Side-chain swaps in a minibinder against a Thalassomonas hemerythrin domain-containing protein

The binder covers a mostly helical surface of a hemerythrin domain-containing protein from Thalassomonas, where leucines and tyrosines form a nonpolar patch bordered by charged side chains.

Target sequence: MKLTAVTMNELMKGLQREHKGHKQLLTLLEGKLARLKQNIPLDFNLLNDAVNYIDNYAGRYHHPKEDIIYHYMVDNDLDPHKDFAKIIEEHNKLEQITSQVQTSLQSILLDAITSTSRFATELEEFIQIHQQHLHIEDTVVFPQIERGLTEEDWQKLLPQMPNQEDDPLFGTKVQAEYLELYHRLTKS

Starting binder, 65 residues: MSRRRRSSEFAAELLMQMIILALAAEDTGNPNLRDDMEELLASYEPHLSPEELERMRAIVDYWTR

Predicted structure:
């Protein structure tokens, strides 16, 4: 029982640490948006790297852990205001806007003609939706988890959590650019 | 039962911090980006496997060229 509480405290601390890093990254992307709107040159390869990190590691590594807890809240009638049901749906919306930005970045990197105004709008929406999502999780969703789950609840949740994850750097999916670079540099 | 932080969790955290440094360096023109990334990598080294450390060094070279 005491070990369960310590383990869950470390799980929630890990999720909060990932949120903090994600928020820092999004703040820097706001700076890139401002440069884009001012026609100041950007390193689009670096921007692509950041968006791909969000898709492959933060989104695919972070959200599955959260969704296990969120589904437990819904399935056990611990969601009276539908906050958990809504946040689960937001993860799908985040994936959709991330994919849209990735497609636009690929067109830019291939020297295809792309409207700067349209891309700026897409990037702005991507940043705003992710920022709002993290804000709701930190201020509404996570406090309900921490106050609402008993030791018995956590004992049911722990076996469902991954004990070993794919390597976050090179997990089950790696963008083609990273994979090619990785093979060139590591050759072992 | 204790869920000690895995080396892969430290590796993910390090990668995020390195991306943050690279993004910020574009904005400021940081002439010391490689030194900053090497310092960051050194702080994570005790938590990384030898393979993870080698991968992170290659990534530092990639973002600092």

All structures and effects on binding described here are computed predictions, not laboratory measurements. Each mutant is made from and compared with the template, meaning the best design so far. At the start, the binder's first helix lays L15, M16, I19, I20 and L23 on the nonpolar patch, while its E26 and D27 pair with target K32. Its third helix reaches target D49, L169 and L185.

I20S+E26K leaves the predicted hold on the target far looser than the template's. Binder I20 had rested on target Q24, L25 and L28, and binder E26 had bonded to target K32 and the backbone of D43. The mutant cannot be placed reliably, but lost nonpolar surface and a positive charge facing target K32 are both plausible causes.

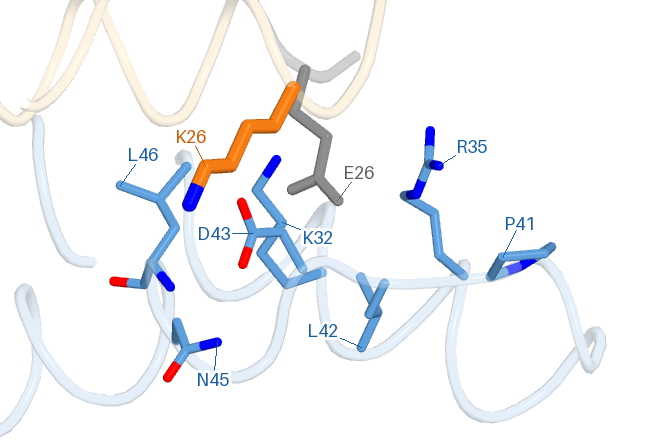
E26K laid onto the template's pose near target K32 and D43, with the old side chain gray, the new one orange and target residues blue. Dashes in these pictures mark polar contacts in a single prediction; the text counts only contacts that most of the models share.

With S8L+E9V+A12F, the binder ends up binding worse in the prediction. Binder F12 lies against target Y53, Y57 and Y61, and binder V9 also meets Y61, while position 8 loses target P168. The added packing brings no net benefit, and the contacts do not clearly say why.

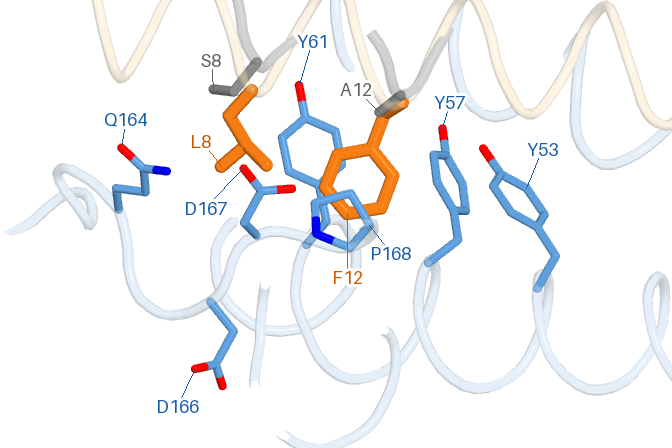
A12F and S8L with target Y53, Y57, Y61 and P168.

After M16G+E26Q, the binder is expected to hold on far more loosely than the template does. Glycine gives up the methionine's packing against target G21 and Y53, and glutamine reduces the salt bridge with target K32 to a hydrogen bond and loses target D43. The binder shifts, drawing its L23 away from target L29 and A50. This mutant alone cannot separate the two swaps.

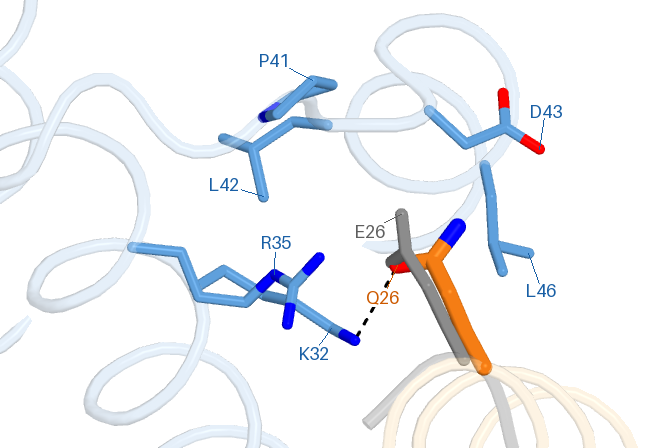
E26Q with target K32, R35 and D43.

M16G+A24M+I59K is predicted to enhance affinity and becomes the template. In a shifted pose, binder M24 settles on target L28, which alanine had only grazed. Binder G16 scarcely reaches target Y53, and binder K59 has no lasting partner. The longer nonpolar side chain at 24 may supply the gain, though it is not tested alone. Since M16G is tolerated here, E26Q becomes the likelier cause of the preceding loss.

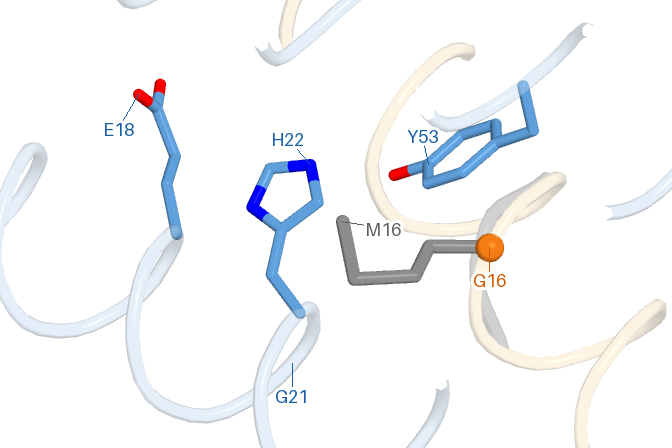
M16G with target G21 and Y53.

S8A+E9R produces modelled binding equivalent to the template's and is not kept. Binder position 9 loses its hydrogen bond to target Y61, and position 8 has no stable contact before or after. As the pose shifts, binder K59 forms a salt bridge with target D49, which may help offset the loss.

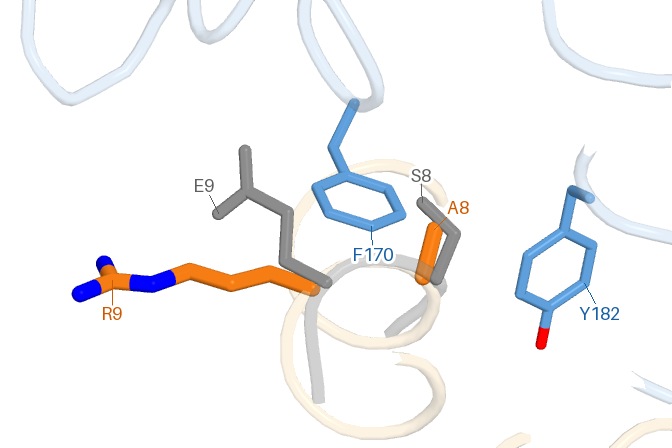
E9R and S8A with target F170 and Y182, the old binder laid onto the new pose.

G16A+I19L+I20F leaves the computed hold much looser. Binder A16 gains packing with target Y53 and L169, and binder L19 adds target D49. Binder F20, however, retains only target L28, losing Q24 and L25, and the pose moves. The reshaped helix face probably sits less well on the leucine patch.

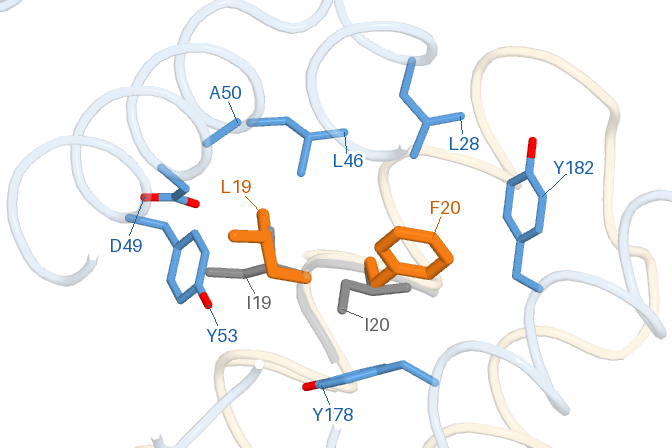
I19L and I20F with target L28, D49, A50 and Y53, the old binder laid onto the new pose.

As for E13R+S43I, the binder ends up with better predicted binding, and both swaps join the template. Binder E13 had only brushed target R17 and Y53, whereas arginine forms a salt bridge with target E165. On the second helix, isoleucine replaces an unengaged serine and packs against target V174 and E177. The pose shifts, bringing binder E9 to target K65 and binder F10 to target F170. Charge pairing and the new nonpolar contact may both contribute.

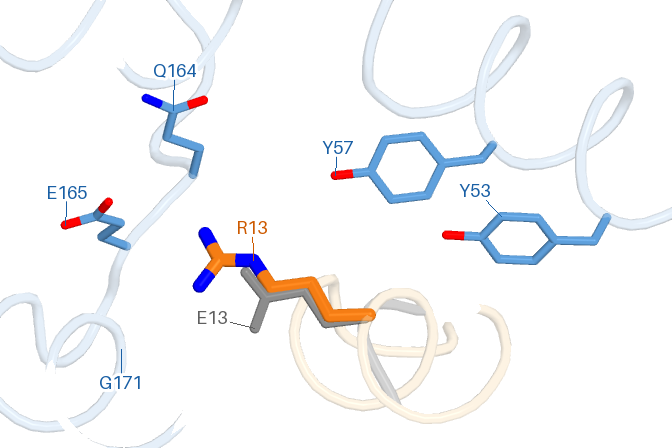
E13R with target Y53, Y57 and E165, the old binder laid onto the new pose.

After R5E+R13F+I20Y, the modelled binder holds on more loosely than the new template. Binder F13 trades the salt bridge with target E165 for packing against L169 and Y178. Binder Y20 gains target Q24 but loses Y182, as does binder M24, while binder E5 merely skims target Y61. Either the lost charge pair or the bulky ring at 20 could be responsible.

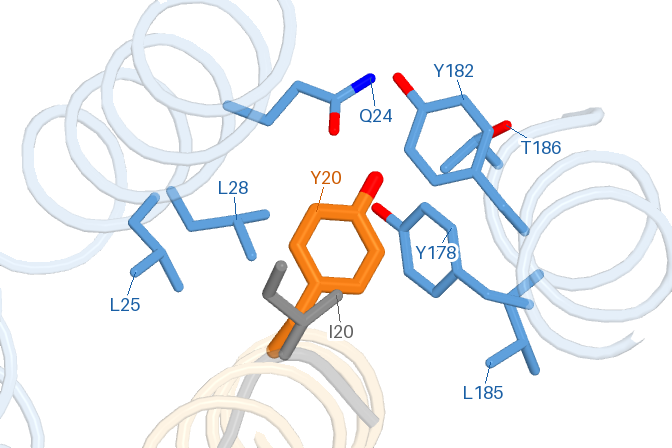
I20Y with target Q24, L25, L28 and Y182.

E9R+F10L+I20Y is predicted to reduce affinity. Binder R9 pairs with target E18 but loses the hydrogen bond to target Y57 and faces the like charge of target K65. Position 10 moves from target F170 to P168. Binder positions 20 and 24 again lose target Y182, which suggests that tyrosine at 20 disturbs this part of the interface.

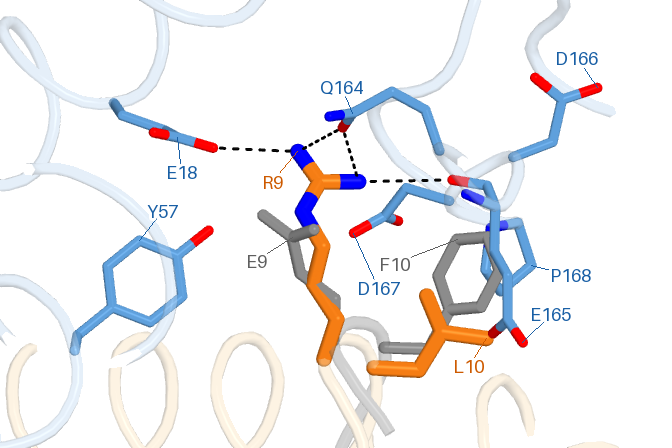
E9R and F10L with target E18, Y57 and P168.

L15E+M24L produces equivalent predicted binding, so the template stands. Binder E15 still leans on target Y53, and binder L24 keeps target L28 and Y182 while adding T186. The third helix loses contact with target N45 and L46. Leucine appears able to fill the same nonpolar role as methionine at 24.

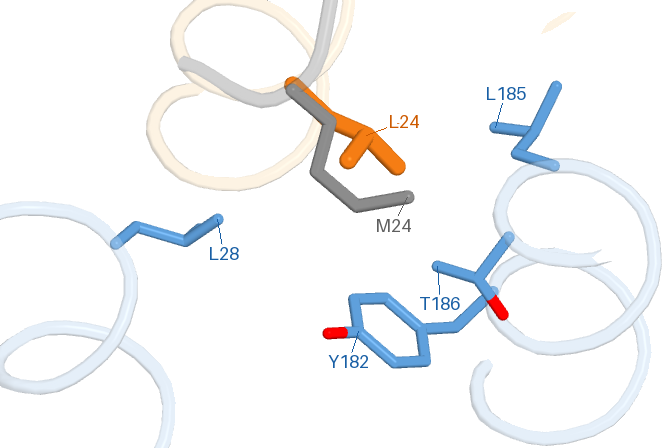
M24L with target L28, Y182 and T186.

L23H+P46D+Y62T leaves the expected hold far looser, with no dependable placement of the binder. In the template, binder L23 nestles among target L28, K32 and L46, binder Y62 hydrogen-bonds to target N45, and binder P46 has no regular partner. A polar histidine probably suits the leucine-lined site poorly, although the other swaps may add to the damage.

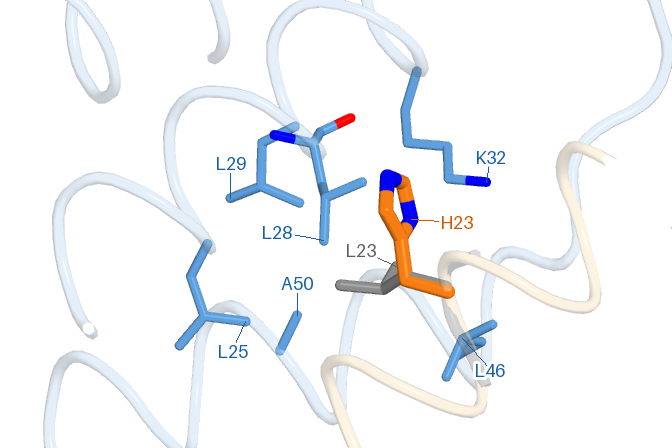
L23H laid onto the template's pose among target L28, K32 and L46.

With R4Q+E9N+L23Y, predicted binding ends up far worse. Binder Y23 reaches further, to target L25, L29 and A50, but loses the backbone hydrogen bond to target K32. The pose shifts, and binder A12 and L15 let go of target Y53, as if the ring displaces the helix. Binder N9 also lacks the bonds to target Y57 and K65, while position 4 remains unengaged.

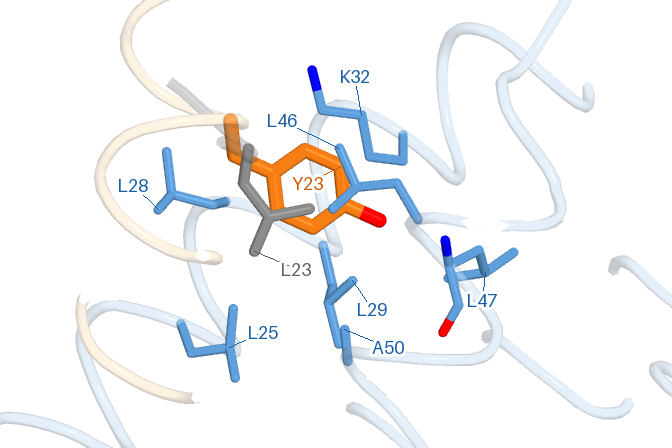
L23Y with target L25, L29, K32 and A50.

After S8G+L23M, the binder is predicted to hold on about as tightly as the template, which is retained. Binder G8 keeps the backbone hydrogen bond to target Y61. Binder M23 adds target L25, L29 and A50 while preserving the backbone bond to K32. A flexible nonpolar chain seems to fit here, though its extra reach brings no evident gain.

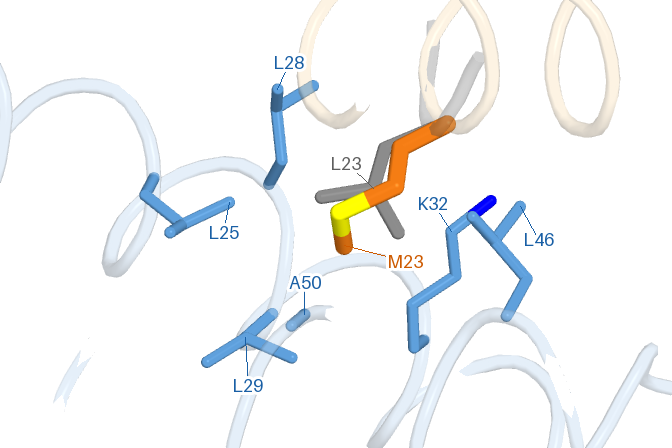
L23M with target L25, L28, L29, K32 and A50.

I20G+L23I is predicted to reduce affinity sharply. Glycine at 20 gives up target L25 and Y182 and hardly reaches L28. Binder I23 keeps the leucine's neighbors but loses the backbone bond to target K32. Lost packing, the weak helix preference of glycine and the branching of isoleucine near the backbone could all contribute.

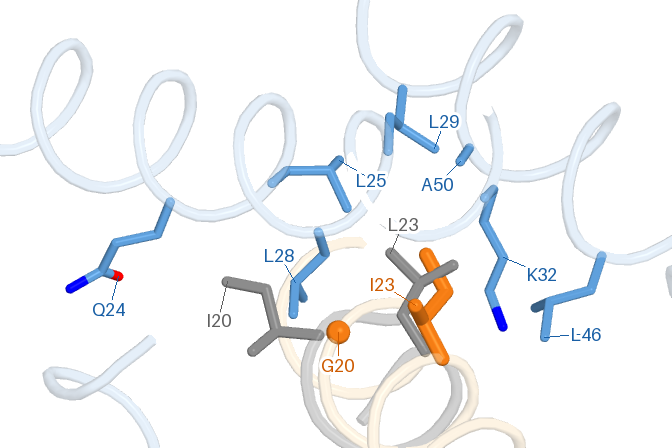
L23I and I20G with target L25, L28, K32 and L46.

L23F+N30D+Y44F produces much looser computed binding. Binder F23 spreads to target L25, L29, L47 and A50, yet binder A12 loses its backbone bond to target Y53 and binder I20 leaves target Y182. Position 44 moves from target V174 to P168, and position 30 loses a marginal contact with target L185. As with tyrosine, a ring at 23 may gain local contacts at the expense of the helix's overall seating.

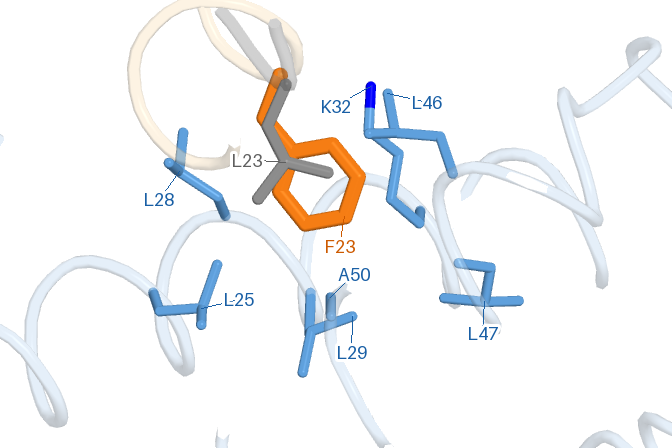
L23F with target L25, L29, L47 and A50.

E9I+I19F+L40V leaves the modelled hold far looser. Binder I9 still touches target Y61 but cannot bond to Y57 or K65. Binder F19 has the same neighbors as isoleucine, target D49, A50 and Y53, and may crowd them. The shorter binder V40 loses target Y178, and other second-helix contacts with target F170, V174 and L181 disappear. No single swap can be blamed.

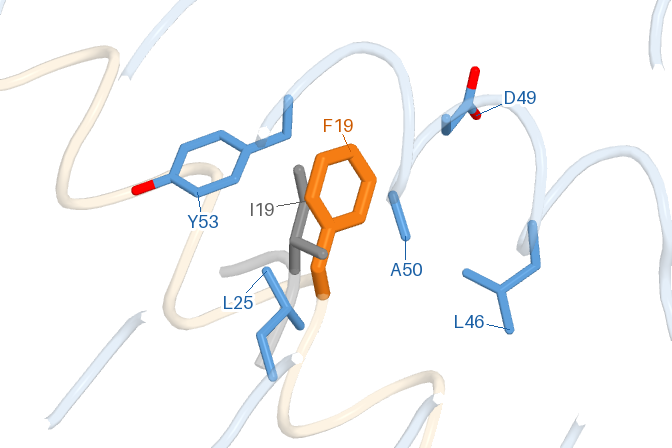
I19F with target D49, A50 and Y53.

As for E9Q+D36L+E39Q, the binder is expected to bind worse. The swaps remove salt bridges from binder E9 to target K65 and from binder D36 and E39 to target R184. Binder L36 packs against target L181, R184 and L185, and binder Q39 hydrogen-bonds to that arginine, but these neutral contacts apparently do not replace the charge pairs.

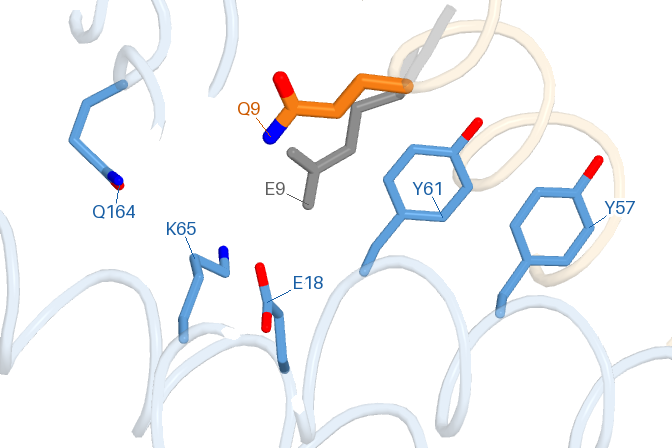
E9Q with target Y57, Y61 and K65.

The best design overall carries E13R+M16G+A24M+S43I+I59K. It is predicted to bind better than the start, and its interface is modelled with confidence.

Final sequence: MSRRRRSSEFAARLLGQMIILALMAEDTGNPNLRDDMEELLAIYEPHLSPEELERMRAKVDYWTR

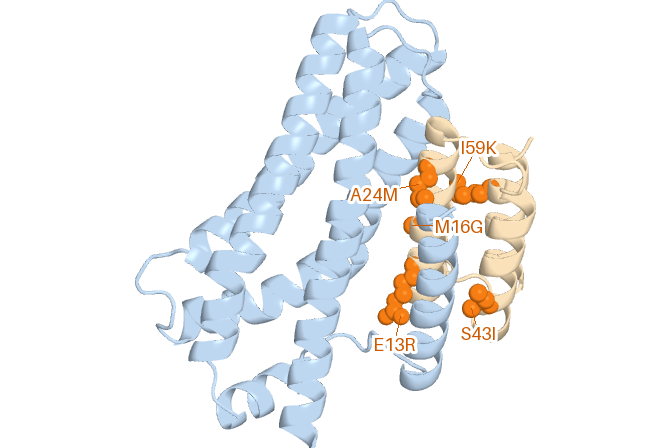
The final complex, with the target pale blue, the binder pale orange and side chains that differ from the start as orange spheres.

The predictions favor a first helix with medium-sized, nonaromatic, nonpolar side chains: binder I19 against target A50 and Y53, binder I20 and M24 against target L28 and Y182, and binder L23 among target L28, K32 and L46. Methionine at 23 and leucine at 24 appear tolerated. On the second helix, binder L40 and I43 extend the packing to target V174, Y178 and L181.

Around this core, the favored design matches charges: binder E26 and D27 with target K32, binder E9 with target K65, binder R13 with target E165, and binder D36 and E39 with target R184. Because the swaps come in groups, individual preferences remain inferences. The predictions nevertheless argue against rings at binder positions 19, 20 and 23, very small residues at 20, and removal of the paired acids, even when a replacement touches more of the target.